The binder in this run, a nanobody, covered a surface where a strand and a helix lie side by side. The strand offered backbone hydrogen-bonding groups, while the helix presented charged side chains among hydrophobic ones. The target was a coil containing protein from an unclassified Caudoviricetes phage, possibly just one domain of it. All structures and effects on binding described here were computed, and none has been tested experimentally.

Target: MSNITIKEEFLAGTSFKAAITEARDLSRRMSVAYVEFQFNGVTCNIGQDADLFLAEEDYRDGATRITYA

Starting nanobody: QVQLQESGGGLVQAGGSLRLSCAASGRTISNYDVGWFRQAPGKEREFVATVLSSLGSLVYADFVKGRFTLSRDNAKNMVYLQMNSLKPEDTAVYYCGAIDTRLNPIRSSDYDYWGQGTQVTVSS

Computed backbone of the complex, before any changes:
């Protein structure tokens, strides 16, 4: 498993759920530890086995950094 | 099958800008992951940036950070790479490639379709 962080940017209007779902899929396609992106000022790092429910809870709760592998 | 043609390369001084274009024909570009790669003499083809077919999101190599901007115009069937703050080390042939499967969009060997390339030369 590669330990490379790749940066992703989403189009305006993309929901947080859609963004983390794609980021997890992308991390799997690329075999990397994380995909990194900014979402409304929140720094996200989403890996191949990320718990998307917990990521959504953190976002809703105002986290400024969200990292799940 | 899709055909790709790059344009917009040229000679520019360091700090300058260029906009590369990738024109697609035969198929609608939005059904493909479309990426830019570059190759300097004696080096392997290096990932630069890709727009994904799924959400239209953009994926960039680390070295690009803030200098290059990828965009897609589905109505014109075009993908653009705006390159700013160019450095001599950006000198390379830039290739546009496409894949229509769930393969690795940063791995050049996974791409099925390629344009002929456009030369970018950055002088000091």
């Amino acid at each position: 498993m590669s330990n490379i962080t790749i940066k992703e940017e989403f189009l305006a209007g993309t929901s947080f759920k859609a963004a983390i779902t794609e980021a997890r899929d992308l991390s799997r396609r690329m075999s990397v530890a994380y995909v990194e992106f900014q979402f409304n000022g929140v720094t996200c790092n989403i890996g191949q086995d990320a718990d998307l429910f917990l990521a959504e809870e953190d976002y809703r709760d105002g986290a400024t950094r969200i990292t799940y592998a | 099958q899709v055909q790709l043609q790059e344009s917009g390369g040229g000679l520019v001084q360091a700090g300058g800008s260029l906009r590369l274009s990738c024109a697609a024909s035969g198929r609608t570009i939005s059904n493909y992951d479309v990426g830019w790669f570059r190759q300097a003499p004696g080096k392997e083809r290096e990932f630069v940036a890709t727009v994904l077919s799924s959400l239209g999101s953009l994926v960039y190599a680390d070295f690009v950070k803030g200098r290059f901007t990828l965009s897609r115009d589905n109505a014109k069937n075009m993908v653009y790479l705006q390159m700013n703050s160019l450095k001599p080390e950006d000198t390379a042939v830039y290739y546009c490639g496409a894949i229509d499967t769930r393969l690795n969009p940063i791995r050049s060997s996974d791409y099925d379709y390629w344009g002929q390339g456009t030369q970018v030369t950055v002088s000091s």

Numbering runs sequentially along each chain and follows no antibody scheme. The nanobody's CDR2 and adjoining framework followed the target's strand from Lys7 to Glu9 and reached Glu22 on the helix, while CDR3 lay over the target's Arg29 and Met30. The starting design served as the first lead.

## Leu52→Tyr

Leu52, in CDR2, rested against Leu26 of the target's helix. With tyrosine there, the mutant was a far poorer predicted binder and was dropped. It could not be placed reliably on the target, so its contacts are unknown. A long, rigid ring with a hydroxyl may simply not fit the space that leucine occupied.

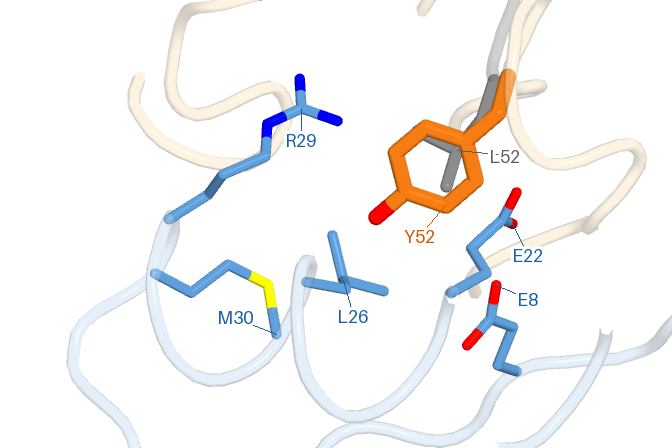
Leu52→Tyr laid onto the earlier design's pose near the target's Glu22, Leu26 and Arg29, with the old side chain gray, the new one orange and target residues blue. Dashes in these pictures mark polar contacts in a single prediction; the description keeps to bonds found in a majority of the models.

## Arg102→Trp

In CDR3, Arg102 formed a salt bridge with the target's Asp25. Substituting tryptophan left predicted binding essentially unchanged, and the current lead stayed. The indole only grazed the target's Arg29. Since the salt bridge disappeared at no apparent cost, it probably contributed little.

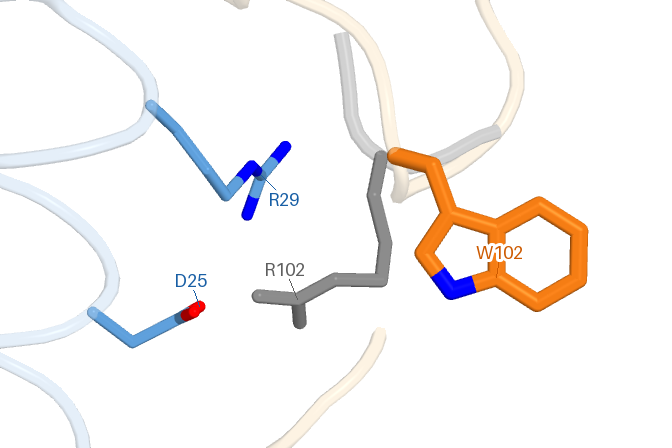
Arg102→Trp with the target's Asp25 and Arg29.

## Asn104→Ile

Asn104, also in CDR3, lay against the target's Arg29 and Met30. Isoleucine was predicted to impair binding and was not kept. No dependable pose emerged, although a neighboring methionine might have seemed to invite a hydrophobic residue. The loop may need asparagine's polar amide or its tolerance of unusual backbone angles.

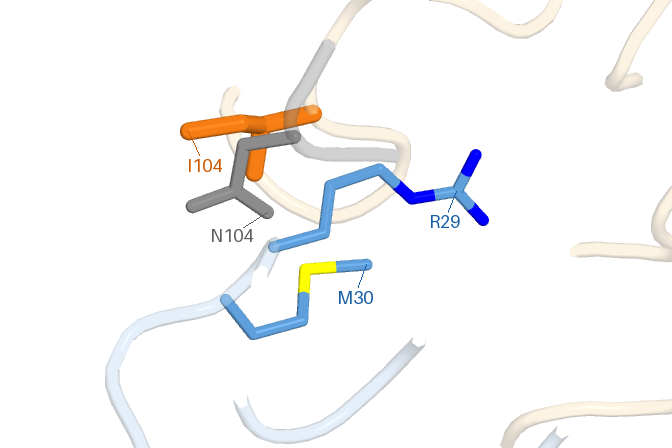
Asn104→Ile with the target's Arg29 and Met30.

## Asp33→Thr and Val59→Phe

Asp33 of CDR1 made a salt bridge to the target's Arg29, and Val59 of CDR2 lightly brushed the target's Ile6, Lys7, Glu8 and Leu26. Together the changes were predicted to destabilize the complex severely, and both were discarded. The binding mode became uncertain. Losing the charge pair or forcing a ring between strand and helix could each be responsible, and this mutant cannot separate them.

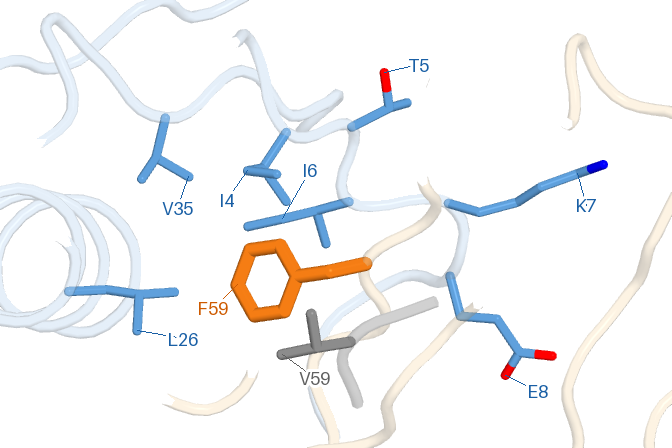
Val59→Phe among target residues including Ile6, Lys7, Glu8 and Leu26.

## Leu52→Phe and Leu103→Ala

Leu52 contacted the target's Leu26, while Leu103 of CDR3 hydrogen-bonded through its backbone to the target's Arg29. The double mutant was expected to reduce affinity, so the current lead remained.

Phe52 reached both Leu26 and Arg29 of the target, and Ala103 kept the backbone bond. The binder's Leu58 and Val59 gained contacts, but its Pro105 came away from the target's Leu26. Crowding by a ring at position 52 would agree with the tyrosine result, though the alanine may share the blame.

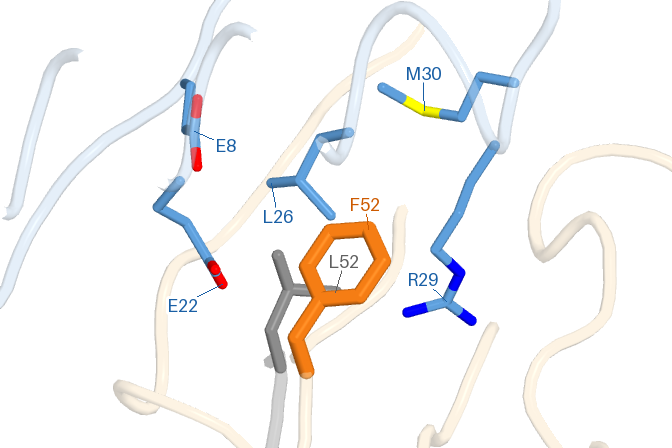
Leu52→Phe with the target's Glu8, Glu22, Leu26, Arg29 and Met30.

## Leu58→Arg

Leu58 of CDR2 paired with the target's Glu9 through a hydrogen bond between their backbones. Arginine was predicted to make no real difference to binding and was not adopted. It preserved that bond and added a salt bridge to the same glutamate, while the binder's Val59 settled against the target's Ile6. A solvent-exposed ion pair often barely repays the cost of displacing water and ordering a long side chain, which may have been the case here.

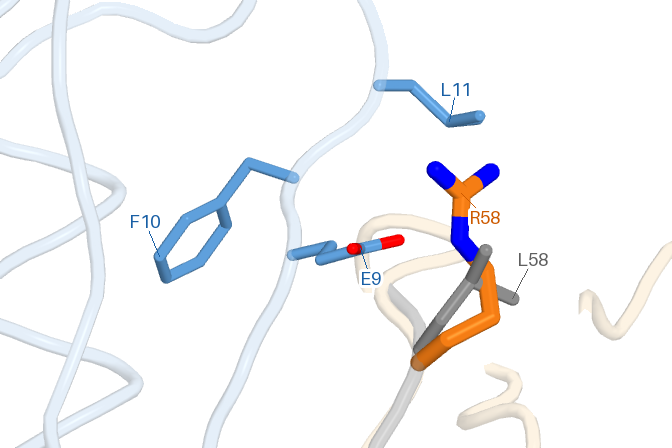
Leu58→Arg with the target's Glu9, Phe10 and Leu11.

## Ser57→Arg

Ser57 of CDR2 hydrogen-bonded to the target's Glu8 and Glu22 and sat snugly against Glu8 and Phe10. Arginine was expected to reduce affinity sharply and was rejected. The model gave no trustworthy arrangement of the complex. Although the charge suited the glutamates, a site that fitted serine probably had too little room.

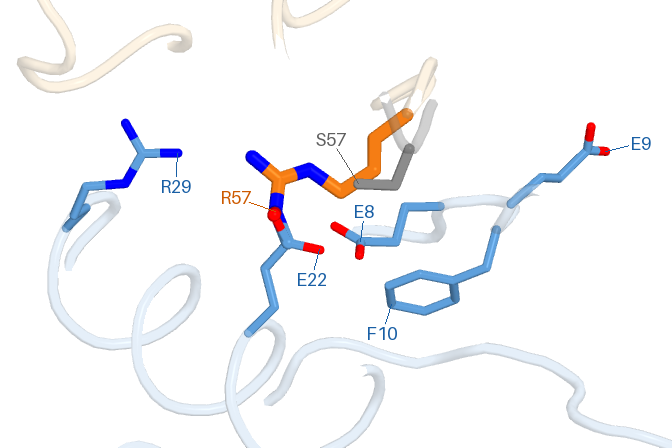
Ser57→Arg with target residues including Glu8, Phe10 and Glu22.

## Gly56→Tyr

Gly56, in CDR2, had only glancing contact with the target's Leu11. The tyrosine mutant was a poorer predicted binder and went no further. Its ring did lie against that leucine, and the binder's Val59 met the target's Ile6, so the contacts do not explain the loss. Perhaps the loop needs a backbone conformation that glycine adopts most easily.

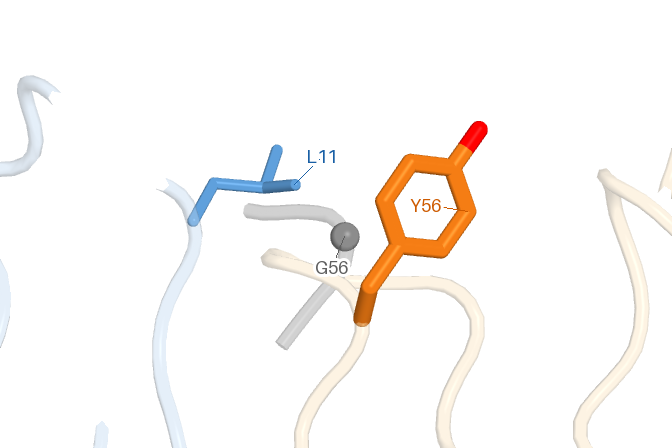
Gly56→Tyr beside the target's Leu11.

## Leu58→Val

Leu58 engaged the target through its backbone bond to Glu9. Valine was predicted to improve binding, and this mutant became the current lead. The bond persisted, and the binder's Val59 contacted the target's Ile6, but that contact had also appeared in mutants with no predicted gain. A more plausible reason is that β-branched valine favors an extended backbone, suiting a segment that pairs with a strand.

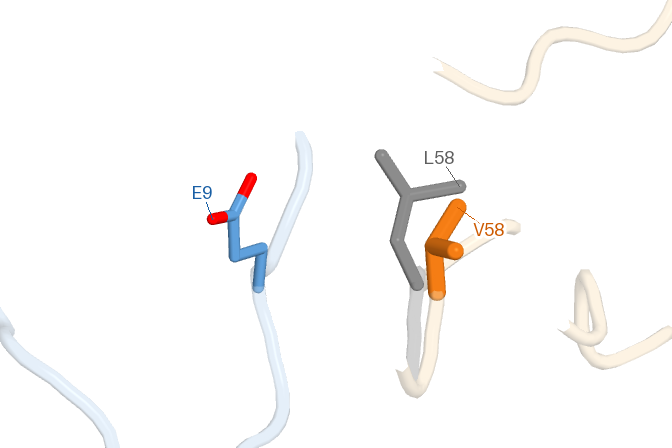
Leu58→Val beside the target's Glu9.

## Ile99→Leu and Arg102→Lys

In the current lead's CDR3, Ile99 had no consistent contact with the target, and Arg102 now only skimmed the target's Arg29. The pair of changes was predicted to stabilize the complex, and both were carried forward.

Leu99 just reached the target's Arg29, and Lys102 lay against it, bringing like charges close. The binder's Thr101 lost a backbone hydrogen bond to that arginine, and its Val59 lost contact with the target's Ile6. These contacts offer no clear explanation, and neither change can be credited alone.

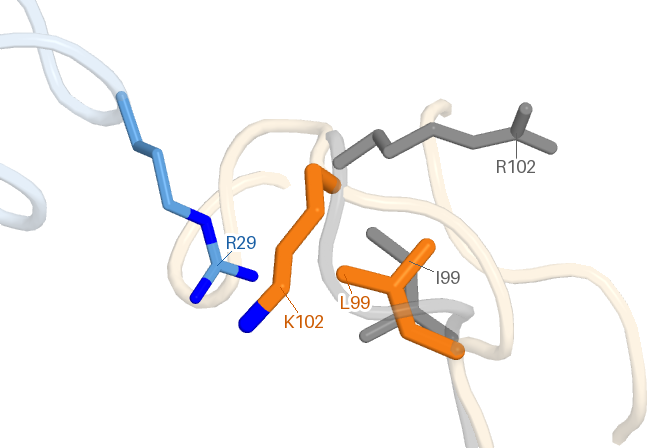
Ile99→Leu and Arg102→Lys around the target's Arg29.

## Ser57→Arg in the current lead

Ser57 still bonded to the target's Glu8 and Glu22 and touched Phe10. In this background, arginine was predicted to impair binding greatly, and serine was retained.

This time there was a pose to inspect. Arg57 formed salt bridges with both glutamates, hydrogen-bonded to the backbone of the target's Ala19 and contacted its Phe10 and Ala23. However, the binder's Val58 lost its backbone bond to the target's Glu9, and its Tyr60 lost contact with that residue too. Accommodating arginine apparently pried CDR2 off the strand, at a cost the new interactions could not cover.

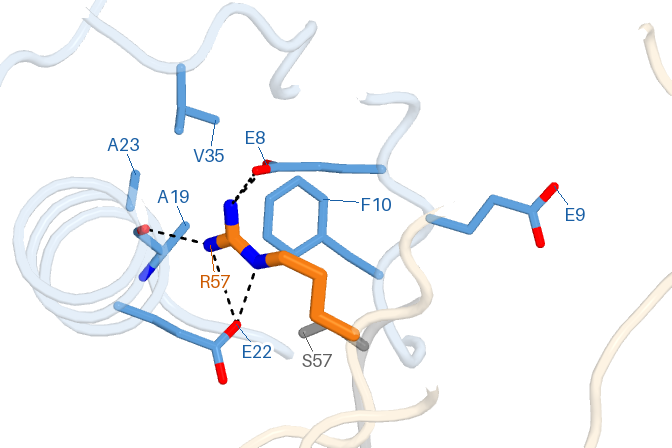
Ser57→Arg with target residues including Glu8, Glu9, Phe10, Ala19 and Glu22.

## Gly56→Pro

Gly56 made only slight contact with the target's Leu11. Proline produced a much poorer predicted binder and was set aside. It nestled against that leucine, and some contacts were gained elsewhere, but the binder's Ser57 lost its hydrogen bond to the target's Glu22 and its Pro105 left the target's Leu26. Together with the tyrosine result, this suggests that glycine's backbone freedom mattered more than covering the leucine.

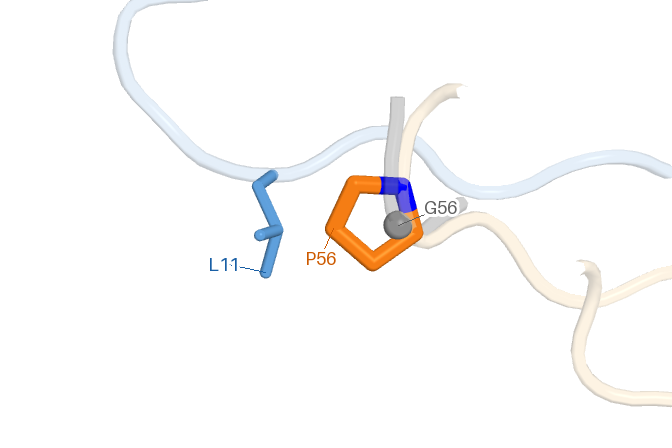
Gly56→Pro beside the target's Leu11.

## Ile106→Leu

In the current lead, Ile106 of CDR3 touched the target's Met30. Leucine was expected to enhance affinity, and the mutant took over as the current lead.

Leu106 spanned the target's Ile6 and Met30. Backbone hydrogen bonds from the binder's Tyr60 to the target's Lys7 and from its Thr101 to the target's Arg29 were restored. The binder's Leu52 also met the target's Glu22, while its Lys102 charge and Pro105 drew back from the target's Arg29. Moving the side-chain branch outward probably fitted the hydrophobic patch better and let the interface settle.

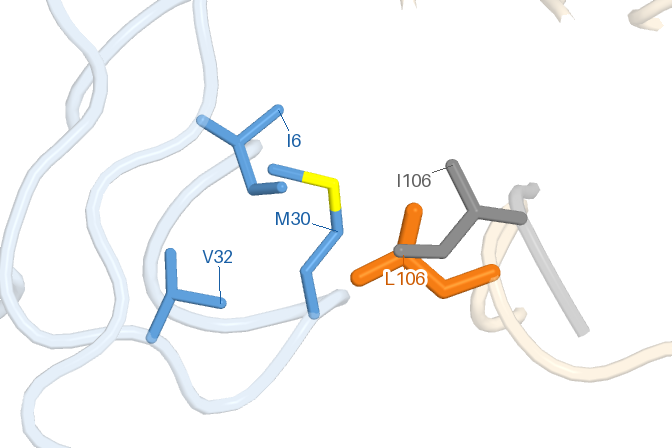
Ile106→Leu with the target's Ile6, Met30 and Val32.

## Asn104→Leu

Asn104 now hydrogen-bonded to the backbone of the target's Arg29, besides lying against Arg29 and Met30. Leucine was predicted to destabilize the complex markedly and was not taken up. It kept the nonpolar contacts but could not make the hydrogen bond, and the binder's Thr101 also lost its bond to that arginine. As isoleucine had fared poorly too, the amide likely helped hold CDR3 in place.

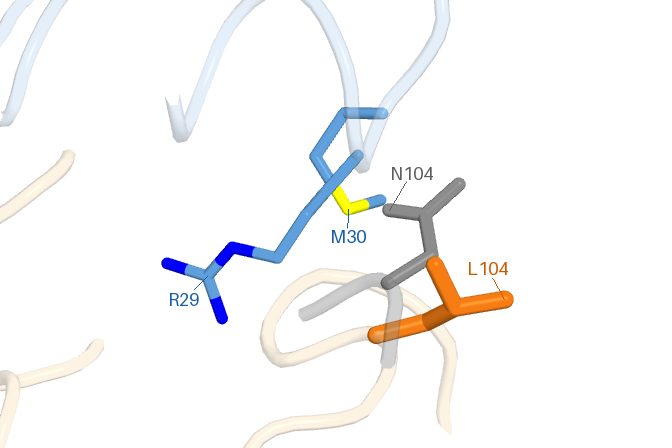
Asn104→Leu with the target's Arg29 and Met30.

## Ser54→Pro and Val58→Leu

Ser54 of CDR2 hydrogen-bonded to the target's Glu22, and Val58 paired with the backbone of the target's Glu9. Expected affinity fell steeply with these changes, and neither was kept. Pro54 made no lasting contact, and Leu58 only brushed the strand, without the backbone bond. Leucine had supported that bond in the starting design, so proline may have distorted the loop, but it was never tried alone.

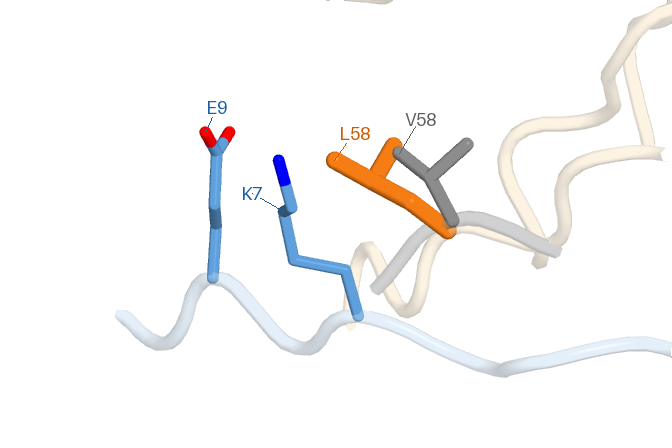
Val58→Leu near the target's Lys7 and Glu9, with the old binder laid onto the new pose.

## Leu55→Arg

Leu55 of CDR2 was tucked against the target's Phe10, Ala18 and Glu22. Arginine was predicted to impair binding severely, leaving the current lead in place. It made only marginal contact with the target's Leu11, Ala18 and Glu22, and the binder's Leu52 and Ser54 both lost their hold on that glutamate. Despite the nearby negative charge, this site seems to call for a compact hydrophobic side chain.

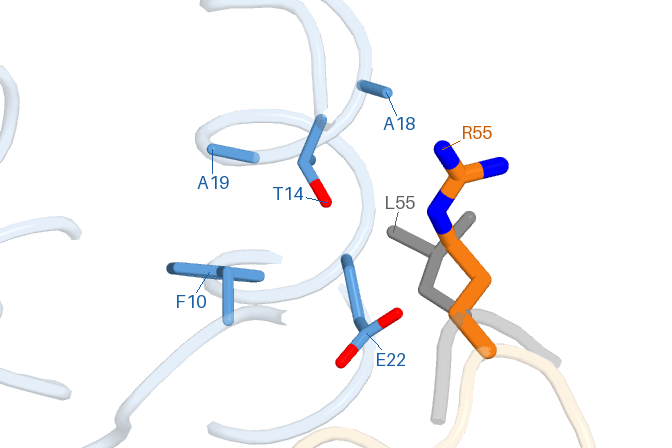
Leu55→Arg with the target's Phe10, Thr14, Ala18, Ala19 and Glu22.

## The resulting design

The best design combined Leu58→Val, Ile99→Leu, Arg102→Lys and Ile106→Leu. It was a far better predicted binder than the starting nanobody, and its interface was modeled with confidence.

Final nanobody: QVQLQESGGGLVQAGGSLRLSCAASGRTISNYDVGWFRQAPGKEREFVATVLSSLGSVVYADFVKGRFTLSRDNAKNMVYLQMNSLKPEDTAVYYCGALDTKLNPLRSSDYDYWGQGTQVTVSS

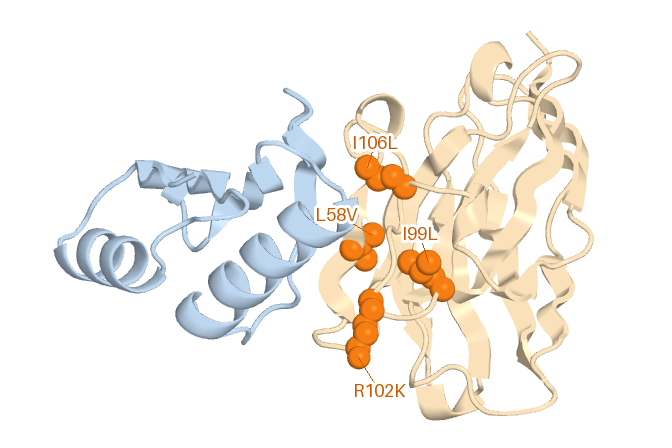
The whole final complex, with the target pale blue, the binder pale orange and the side chains that differ from the start as orange spheres.

## What this target wants

Along the target's strand, the predictions favor backbone pairing, from binder positions 58 and 60 to the target's Glu9 and Lys7, with valine preferred at 58. In the preceding loop they favor Leu55 against the target's Phe10 and Ala18, a flexible Gly56, and a small hydroxyl at 57 between the target's Glu8 and Glu22. The binder's Ser54 also bonded to that last glutamate, though its role was not isolated.

Over the target's Ile6, Leu26 and Met30, the models favor aliphatic side chains, supplied by the binder's Leu52, Val59, Pro105 and Leu106. The target's Arg29 was held by the binder's Asp33, the backbone of its residues 101 and 103, and Asn104, whose amide appears worth keeping. Binder position 102 seemed more tolerant.

The predictions argue against aromatic rings at binder position 52, replacing Gly56, hydrophobic residues at 104, and arginine at 55 or 57. On this surface, they reward close fit and intact hydrogen bonds over added salt bridges.